Target, a cyclic nucleotide-binding domain-containing protein from Chryseobacterium: MISETYLRSYGAIEKNYKKASLIFSVGSLQENYYQIIEGIVKLSFSGLDERDKTFKLLRKGECISLYSIFVEMPLLHNALTITDCSIMIMSKKCFFKMIM

Starting antibody Fv, with heavy chain (HC) and light chain (LC) each numbered sequentially: VH: QVQLVQSGAEVKKPGASVKVSCKASGYNITYYPINWMRQAPGQGLEWMGWIIKYVNSITYADKFQGRVTFTLDTSISTAYMELSRLRSDDTAVYYCARGLDFYGHIFAYWGQGTLVTVSS VL: DVVMTQSPLSLPVTLGQPASISCRSSQSLRLKFIPGPLHWYLQKPGQSPQLLIYLVSSRYSGVPDRFSGSGSGTDFTLKISRVEAEDVGVYYCMQVMKLPSTFGQGTKLEIK

A model of the two together, with the target as the first chain:
């Protein structure tokens, strides 16, 4: 989606996650932009019927919950790695400076 | 098929309160925000805020803060908007709406509207 | 608050002719890499609003392709290539860049 070089120039950092790691949980506020560099991430509800319910899979180059940043709504899903992942992370402030 | 059905028109005196209902069908209201808008006669639309049960979050537009309350009764799939200390400039058609997705405020589904008239 | 200003406020159009509605925001809605959060609604007489165009240029399901949206920054346009009788109503733009979400004052399209 956005080149890694461009993201780094605006202060993004790369973070590695092991398989089955929680990137963020439902109910938390969106404070960062996330873009997948490598691996697979699932978005899921929790507590629906005692099992996680996956509603989306995200892959290399995709971003996580992009438009939630604008409406200032608590995150409505968990983000969990299915594989080992590398994810580019940028603060909300730096993200707005970059895209505006 | 998502459908939002609102309560009927109301006539109120200044200083009273009104509670408008919005019954949802075709989806589970727990997981999607319900937004409220109003439209004064001959005028444009005004966003009032949202409520989302799943994360227990409510946002009111600043203009309405302190006078409006959003609630949900998930057992009957119904959202409510209550506006207190009514004045004549609260006369409007009130709408509930649901977005195309969870975020983004792309209002694809609207209730039919509820006329609230405030007059002495 | 972001003020959305539409022009014209009244738009009489002959059937089969094109129509163009302008929407201008008091603050830039430009985003790099993604469409700005600018949407268009039609409110037909006696009805609630219905979604036409979202994210500047994407048509909602069931909206005829004679409707198109364009623009960037502060200037946005809704075009109807050939106006039909069913297109009568009030058109609103809406921004979701900053809360509160705000609408334009509306453009009333009429057949003359």
């Amino acid at each position: 989606m956005i080149s890694e070089t461009y993201l780094r120039s605006y202060g993004a950092i790369e973070k590695n996650y092991k398989k089955a790691s929680l990137i963020f949980s439902v109910g938390s506020l969106q404070e960062n932009y996330y873009q997948i560099i490598e691996g697979i991430v699932k978005l899921s509800f929790s507590g629906l019927d005692e099992r996680d319910k996956t509603f989306k899979l995200l892959r290399k180059g995709e971003c996580i919950s992009l438009y939630s940043i604008f409406v200032e709504m608590p995150l409505l899903h968990n983000a969990l790695t299915i594989t080992d992942c590398s994810i580019m992370i940028m603060s909300k402030k730096c993200f707005f400076k970059m895209i505006m | 098929q998502v459908q939002l059905v609102q309560s009927g028109a109301e006539v109120k005196k200044p200083g009273a309160s009104v509670k408008v209902s919005c019954k949802a069908s075709g989806y589970n209201i727990t997981y999607y925000p319900i937004n409220w808008m109003r439209q004064a006669p001959g005028q444009g639309l005004e966003w009032m805020g949202w409520i989302i049960k799943y994360v227990n979050s409510i946002t009111y537009a600043d203009k309405f803060q302190g006078r409006v309350t959003f609630t949900l009764d998930t057992s009957i799939s119904t959202a409510y908007m209550e506006l207190s200390r009514l004045r004549s400039d609260d006369t409007a058609v009130y709408y509930c709406a649901r977005g195309l997705d969870f975020y983004g405020h792309i209002f694809a589904y609207w209730g039919q509207g509820t006329l609230v008239t405030v007059s002495s | 608050d972001v003020v959305m200003t539409q022009s014209p406020l009244s738009l009489p159009v002959t059937l089969g002719q094109p129509a163009s509605i302008s929407c201008r925001s008091s603050q830039s809605l430009r985003l790099k890499f993604i469409p700005g959060p600018l949407h268009w609604y039609l409110q037909k007489p006696g009805q609630s609003p219905q979604l036409l165009i979202y994210l500047v240029s994407s048509r909602y399901s069931g909206v005829p392709d004679r409707f198109s949206g364009s623009g960037s920054g502060t200037d946005f346009t809704l075009k109807i290539s050939r106006v039909e009788a069913e297109d009568v109503g009030v058109y609103y733009c809406m921004q979701v860049m900053k809360l509160p979400s705000t609408f334009g004052q509306g453009t009333k399209l009429e057949i003359k």

All structures and binding effects described here were predicted by computation, and none was measured.

## Design 1: LC M97L

LC M97L appeared inconsequential for predicted binding. In CDR-L3, the methionine had rested against target F70 and M100, whereas leucine reached only F70. The contact with M100 therefore seemed dispensable. The starting design remained the reference, the best design so far and the basis for the next mutation.

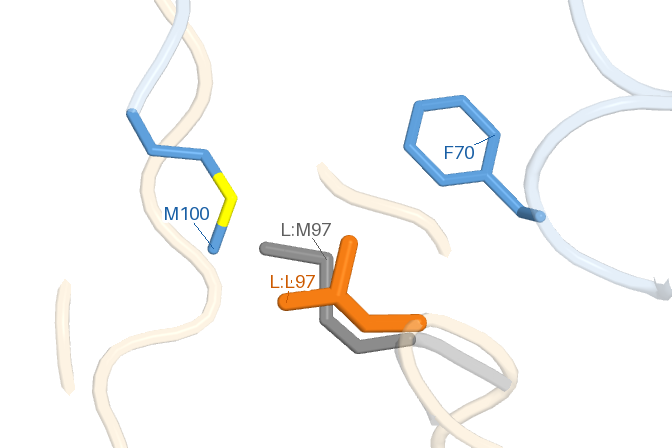
LC M97L near target F70 and M100, with the old side chain in gray, the new one in orange and target residues in blue. These views use one predicted model apiece and draw its polar contacts as dashes; some don't hold up in repeat predictions, and the text doesn't count them.

## Design 2: LC L55W

Following LC L55W, the complex showed essentially unchanged predicted binding. Both side chains at this CDR-L2 position lay against Y67, in a target helix. With tryptophan, however, Y67 lost its contact with LC I34 and its hydrogen bond to the LC P35 backbone. The larger ring may have traded one set of interactions for another, and it was not retained.

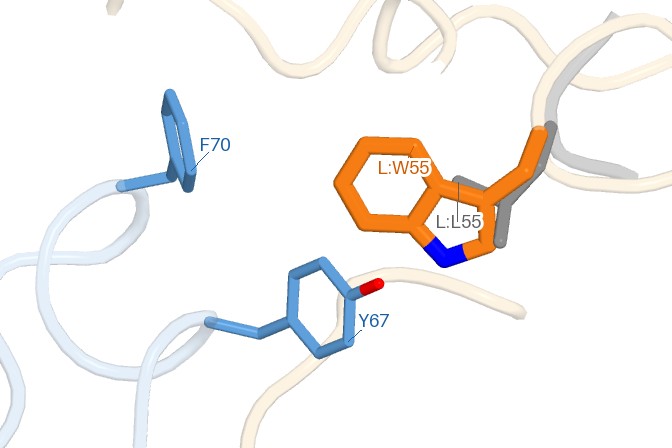
LC L55W with target Y67 and F70.

## Design 3: HC G104P

HC G104P was expected to raise affinity for the target. The CDR-H3 glycine had only grazed target Y67, whereas proline settled against the hydrophobic target loop residues M73 and L76. Proline probably helped by adding nonpolar surface and restricting a flexible backbone.

Nearby contacts also shifted. HC Y32, D101 and F102 gained target F45, T54 and L43, respectively, while HC F102 left target F45 and L76, and HC Y54 left L76. This design became the reference.

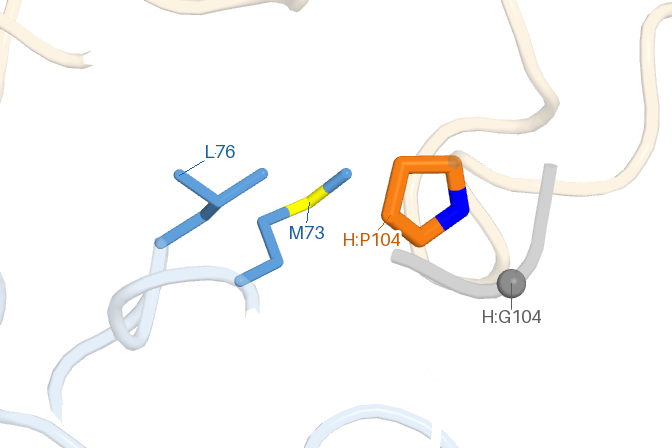
HC G104P beside target M73 and L76, with the previous binder superimposed on the new pose.

## Design 4: HC Y103F

Once HC Y103F was introduced, the modelled interaction persisted at about the same strength. Removing the hydroxyl from this CDR-H3 residue eliminated a hydrogen bond to target K56, and the ring instead met target Y67. HC Y54 also gained a hydrogen bond to target S46. The bond to K56 was apparently either minor or compensated for, and the reference kept its tyrosine.

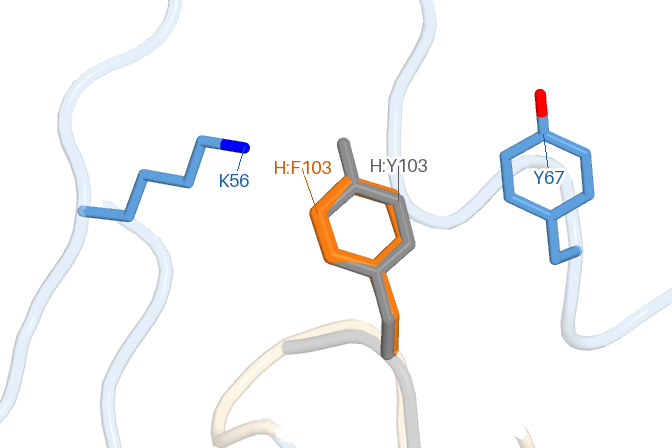
HC Y103F with target K56 and Y67.

## Design 5: LC F33I

The LC F33I mutant was predicted to bind less avidly than the reference. Isoleucine preserved the contacts of this CDR-L1 position with target I2 and Y6, but a smaller, branched side chain may have covered them less well than an aromatic ring. Elsewhere, HC Y54 gained target F45 and LC I34 gained target I2, while HC D101 lost target T54 and HC Y103 lost its hydrogen bond to target K56. Phenylalanine was kept.

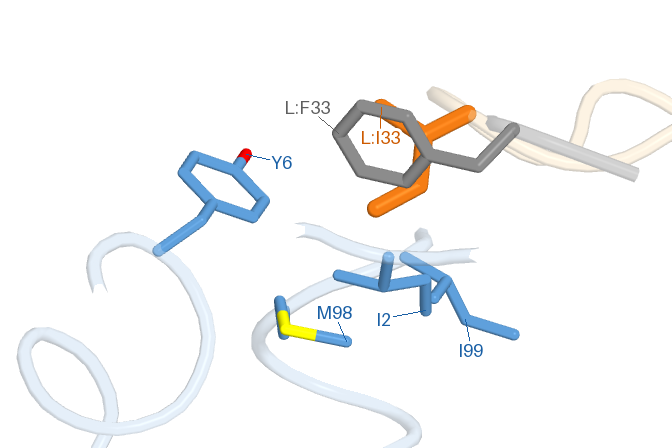
LC F33I among target I2, Y6, M98 and I99.

## Design 6: HC Y54K

HC Y54K appeared beneficial to predicted binding. The CDR-H2 tyrosine had contacted target V26 and S46 and formed a hydrogen bond to the S46 backbone. Lysine kept only V26, while LC L99 gained a contact with target V71. These changes did not readily explain the improvement, since the lysine made no identified salt bridge. The mutation joined HC G104P in the reference.

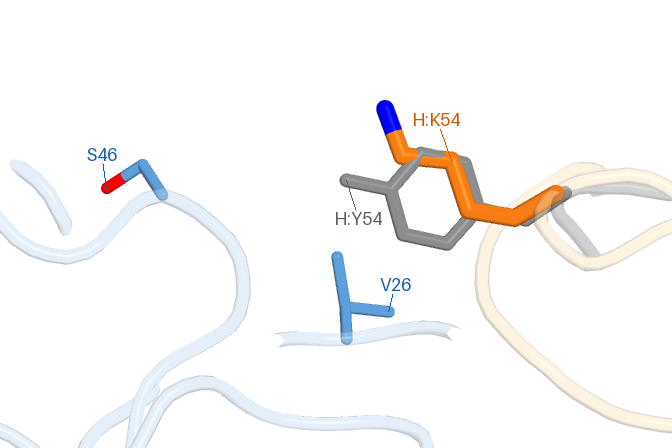
HC Y54K beside target V26 and S46.

## Design 7: HC F102Y

Following HC F102Y, computed binding was about the same. In CDR-H3, phenylalanine had contacted target L43, T54, F55, K56 and H77. Tyrosine retained L43, F55 and K56 and added hydrogen bonds to the target backbone at C63 and S65.

HC D101 shifted from target T54 and H77 to F55, HC V55 lost target L76, and LC M97 gained target F70. The lost contacts and the cost of desolvating a hydroxyl may have offset the new bonds. The reference was unchanged.

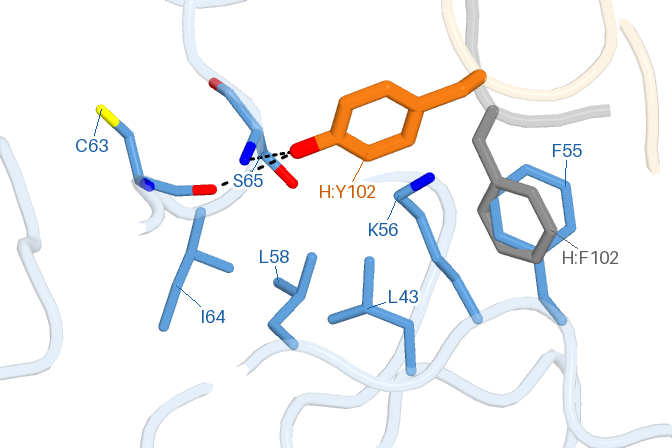
HC F102Y with target L43, F55, K56, C63 and S65.

## Design 8: HC F102H

HC F102H was expected to leave affinity intact. Of the phenylalanine's target partners, the smaller, more polar histidine retained only K56. HC D101 again lost target T54 and its backbone hydrogen bond to H77, and HC V55 lost target L76. This tolerance suggested that the broad contacts of HC F102 contributed less than their extent implied. Histidine was not adopted.

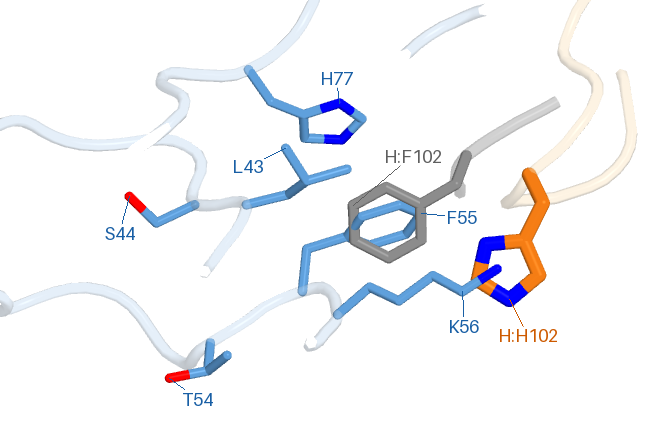
HC F102H with target L43, T54, F55, K56 and H77.

## Design 9: HC Y31I

With HC Y31I in place, the predicted interaction held steady. Tyrosine and isoleucine both leaned on target F45 from CDR-H1, suggesting that an aliphatic side chain served as well as an aromatic one there. LC M97 gained target F70 and HC V55 lost target L76. The mutation was not carried forward.

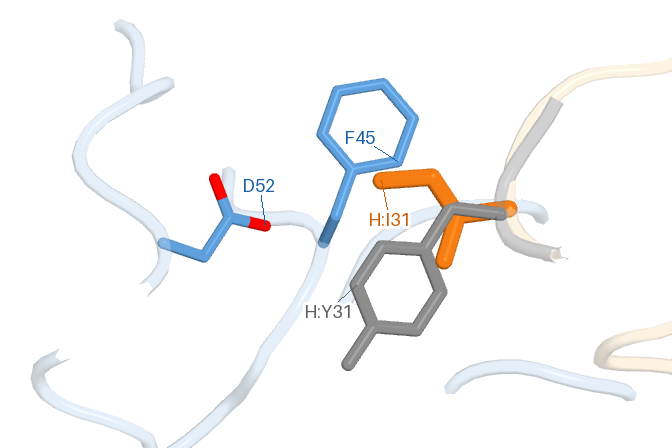
HC Y31I near target F45 and D52.

## Design 10: HC S57M/F102Y and LC L31F

The mutant combining HC S57M/F102Y with LC L31F was predicted to bind less avidly than the reference. In CDR-H2, HC M57 kept target P74 and extended to M73, which lost its contacts with HC P33 and I52. HC Y102 again bonded to the target backbone at C63 and S65. In CDR-L1, LC F31 retained the leucine's contacts with target F70, I99 and M100.

Because HC F102Y alone had been neutral, added bulk at either of the other sites was a plausible cause, although neither was tested separately. The combination was dropped.

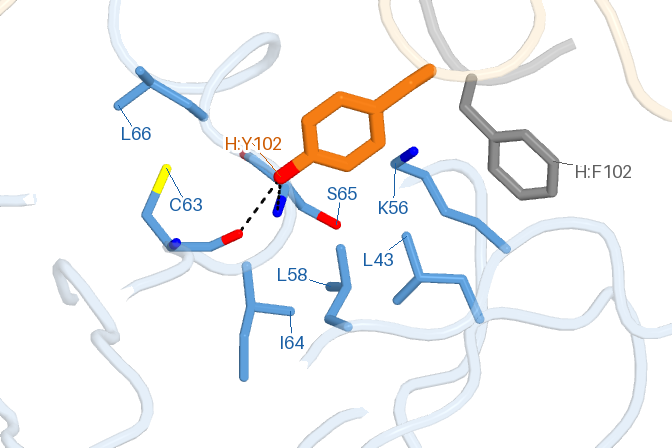
HC F102Y in the combined mutant, with target L43, K56, C63 and S65.

## Design 11: HC P104F

HC P104F appeared detrimental to predicted binding. Phenylalanine reached the same target residues as proline, M73 and L76, but HC D101 lost target T54 and its backbone hydrogen bond to H77. Those losses had also occurred in neutral designs, so they were not a sufficient explanation. Proline's advantage over both glycine and phenylalanine suggested that its compact shape or backbone constraint mattered, and it was retained.

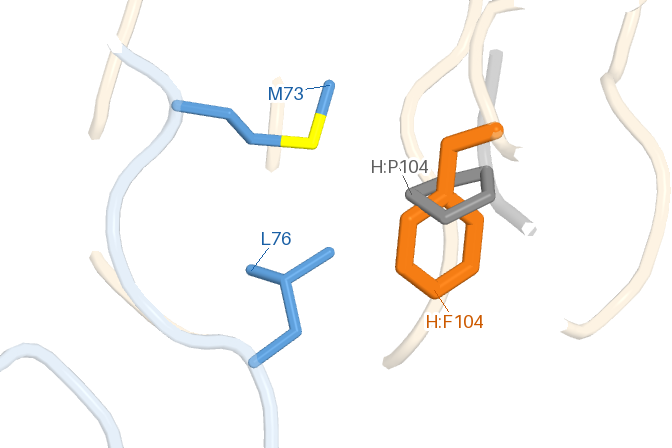
HC P104F beside target M73 and L76.

## Design 12: HC W50L

Following HC W50L, the complex showed impaired binding in the model. The CDR-H2 tryptophan had spanned target V71 and M73, whereas leucine scarcely reached M73. HC P33 and P104 also lost M73, and HC V55 lost target L76. The broad indole probably both covered this hydrophobic patch and supported the neighboring binder side chains. Tryptophan stayed in the reference.

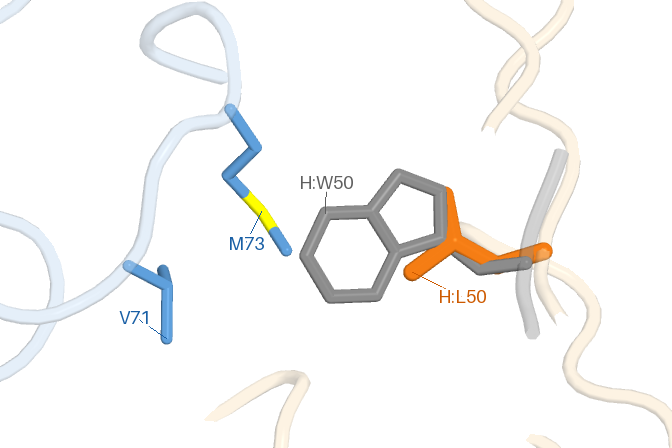
HC W50L with target V71 and M73.

## Design 13: HC Y103L

HC Y103L was expected to have little effect on affinity. In the current reference, the tyrosine lay against target Y67. Leucine made only glancing contact there, and HC V55 lost target L76. Together with HC Y103F, this suggested that neither the hydroxyl nor the ring was required. The reference stayed as it was.

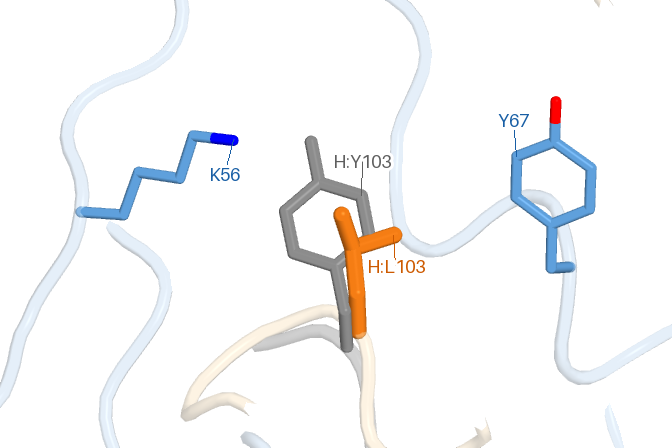
HC Y103L near target K56 and Y67.

## Design 14: HC F102Y/A108G and LC Y60F

Once HC F102Y/A108G and LC Y60F were introduced, the computed interaction remained about as strong. HC Y102 contacted target F55 and K56, this time without hydrogen bonds to the target backbone, and HC D101 moved from target T54 and H77 to F55. Neither HC position 108 in CDR-H3 nor LC position 60 in CDR-L2 engaged the target consistently, before or after mutation. None of the changes was kept.

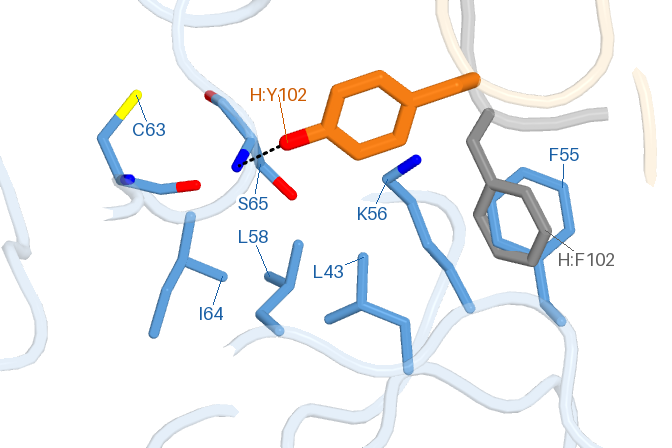
HC F102Y in this combination, with target L43, F55, K56, C63 and S65.

## Design 15: HC W50F/D101T and LC K32M

The mutant carrying HC W50F/D101T and LC K32M was predicted to bind far less avidly than the reference. HC F50 kept target M73 but lost V71, which also parted from LC L99, and HC V55 lost target L76. In CDR-H3, HC T101 retained target T54 and gained F45 but lacked the backbone hydrogen bond to H77. In CDR-L1, LC M32 preserved both the packing and the backbone-to-backbone hydrogen bond with target I99.

Reduced coverage of target V71 echoed HC W50L, but the large decline could not be assigned to any single mutation. The set was discarded.

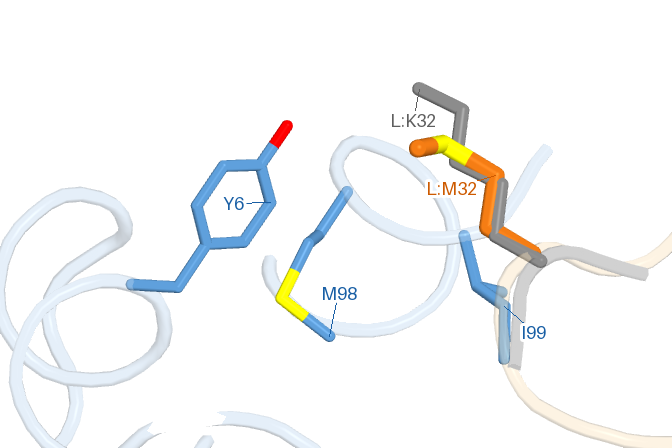
LC K32M with target Y6, M98 and I99.

## Design 16: HC S57R

HC S57R appeared to harm predicted binding. Arginine, like serine, contacted target P74. Farther away, LC I34 and P37 lost target Y67, while HC H105 gained target V71. A long, charged side chain may have fitted poorly beside this target loop and shifted the binder. A preference for a small residue would also fit the decline of the design containing HC S57M. Serine was kept.

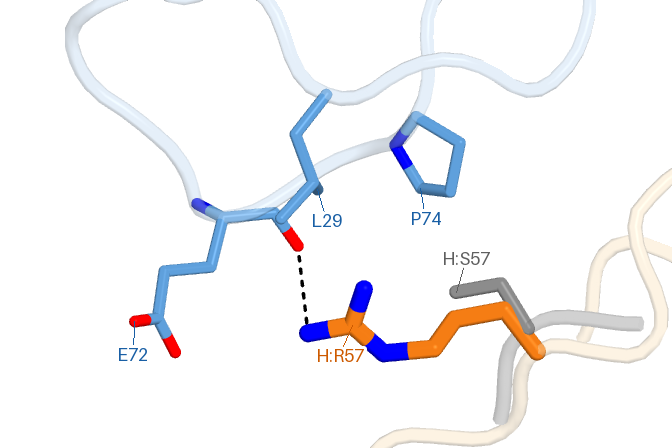
HC S57R near target L29, E72 and P74.

## Design 17: HC Y103D

Following HC Y103D, predicted binding was severely impaired. Aspartate only brushed target Y67, and HC D101 exchanged target T54 and H77 for F55. HC V55 lost target L76, while HC P104 and H105 gained target Y67 and V71, respectively.

Leucine had given up most of the Y67 contact without penalty, so lost packing was an unlikely explanation. The cost more plausibly came from partly burying a negative charge without a compensating partner. The mutation was not retained.

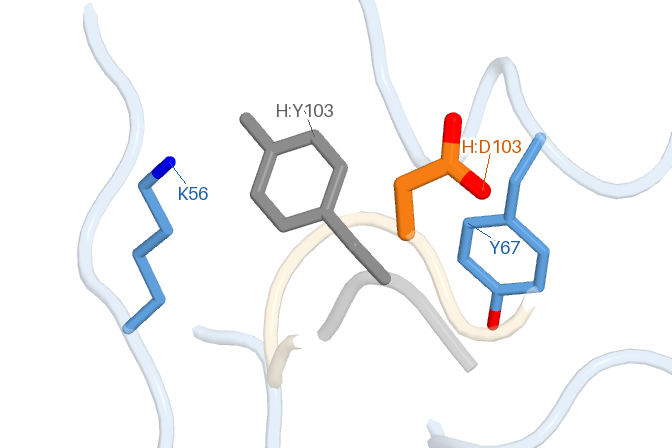
HC Y103D with target K56 and Y67.

## Design 18: HC Y103Q/H105F and LC S101F

HC Y103Q/H105F together with LC S101F was expected to raise affinity. HC Q103 made no lasting contact with the target. Also in CDR-H3, HC H105 had lain against target Y67, whereas phenylalanine engaged V71 and M73. In CDR-L3, LC F101 reached target V71, where serine had made no stable contact. HC P33 and P104 lost target M73.

The added aromatic rings probably enclosed the hydrophobic V71/M73 patch more fully, although the individual contributions were not separated. This design became the reference.

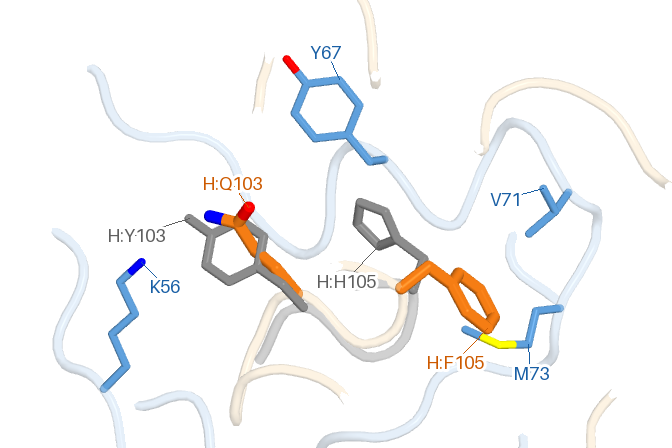
HC Y103Q/H105F with target K56, Y67, V71 and M73.

## Final design

Design 18 was the best overall and was predicted to bind far better than the starting Fv. It carried HC Y54K/Y103Q/G104P/H105F and LC S101F.

Final sequence: VH: QVQLVQSGAEVKKPGASVKVSCKASGYNITYYPINWMRQAPGQGLEWMGWIIKKVNSITYADKFQGRVTFTLDTSISTAYMELSRLRSDDTAVYYCARGLDFQPFIFAYWGQGTLVTVSS VL: DVVMTQSPLSLPVTLGQPASISCRSSQSLRLKFIPGPLHWYLQKPGQSPQLLIYLVSSRYSGVPDRFSGSGSGTDFTLKISRVEAEDVGVYYCMQVMKLPFTFGQGTKLEIK

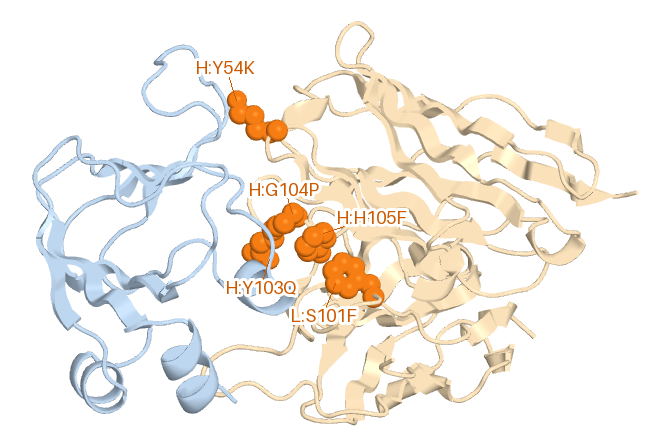
The final complex, with the target in pale blue, the binder in pale orange and side chains that differ from the start as orange spheres.

## What the predictions favored

The predictions favored hydrophobic coverage of target V71, M73 and L76. This came from tryptophan at HC 50, proline at HC 104 and the jointly introduced phenylalanines at HC 105 and LC 101, supported by HC P33, I52 and V55. On the light chain, LC L31, F33 and I34 covered a second nonpolar surface that included target I2, Y6, F70 and I99, with phenylalanine preferred over isoleucine at LC 33. The backbones of LC K32 and P35 formed hydrogen bonds to target I99 and Y67, respectively.

Lysine was favored over tyrosine at HC 54, for reasons the contacts left unclear. HC 102 accepted phenylalanine, tyrosine or histidine beside target K56, and HC 103 accepted varied uncharged residues. Additional hydrogen bonds did not by themselves bring better predicted binding. The changes to avoid were a smaller side chain at HC 50, glycine or a bulky aromatic at HC 104, a long residue such as arginine at HC 57 and, especially, aspartate at HC 103.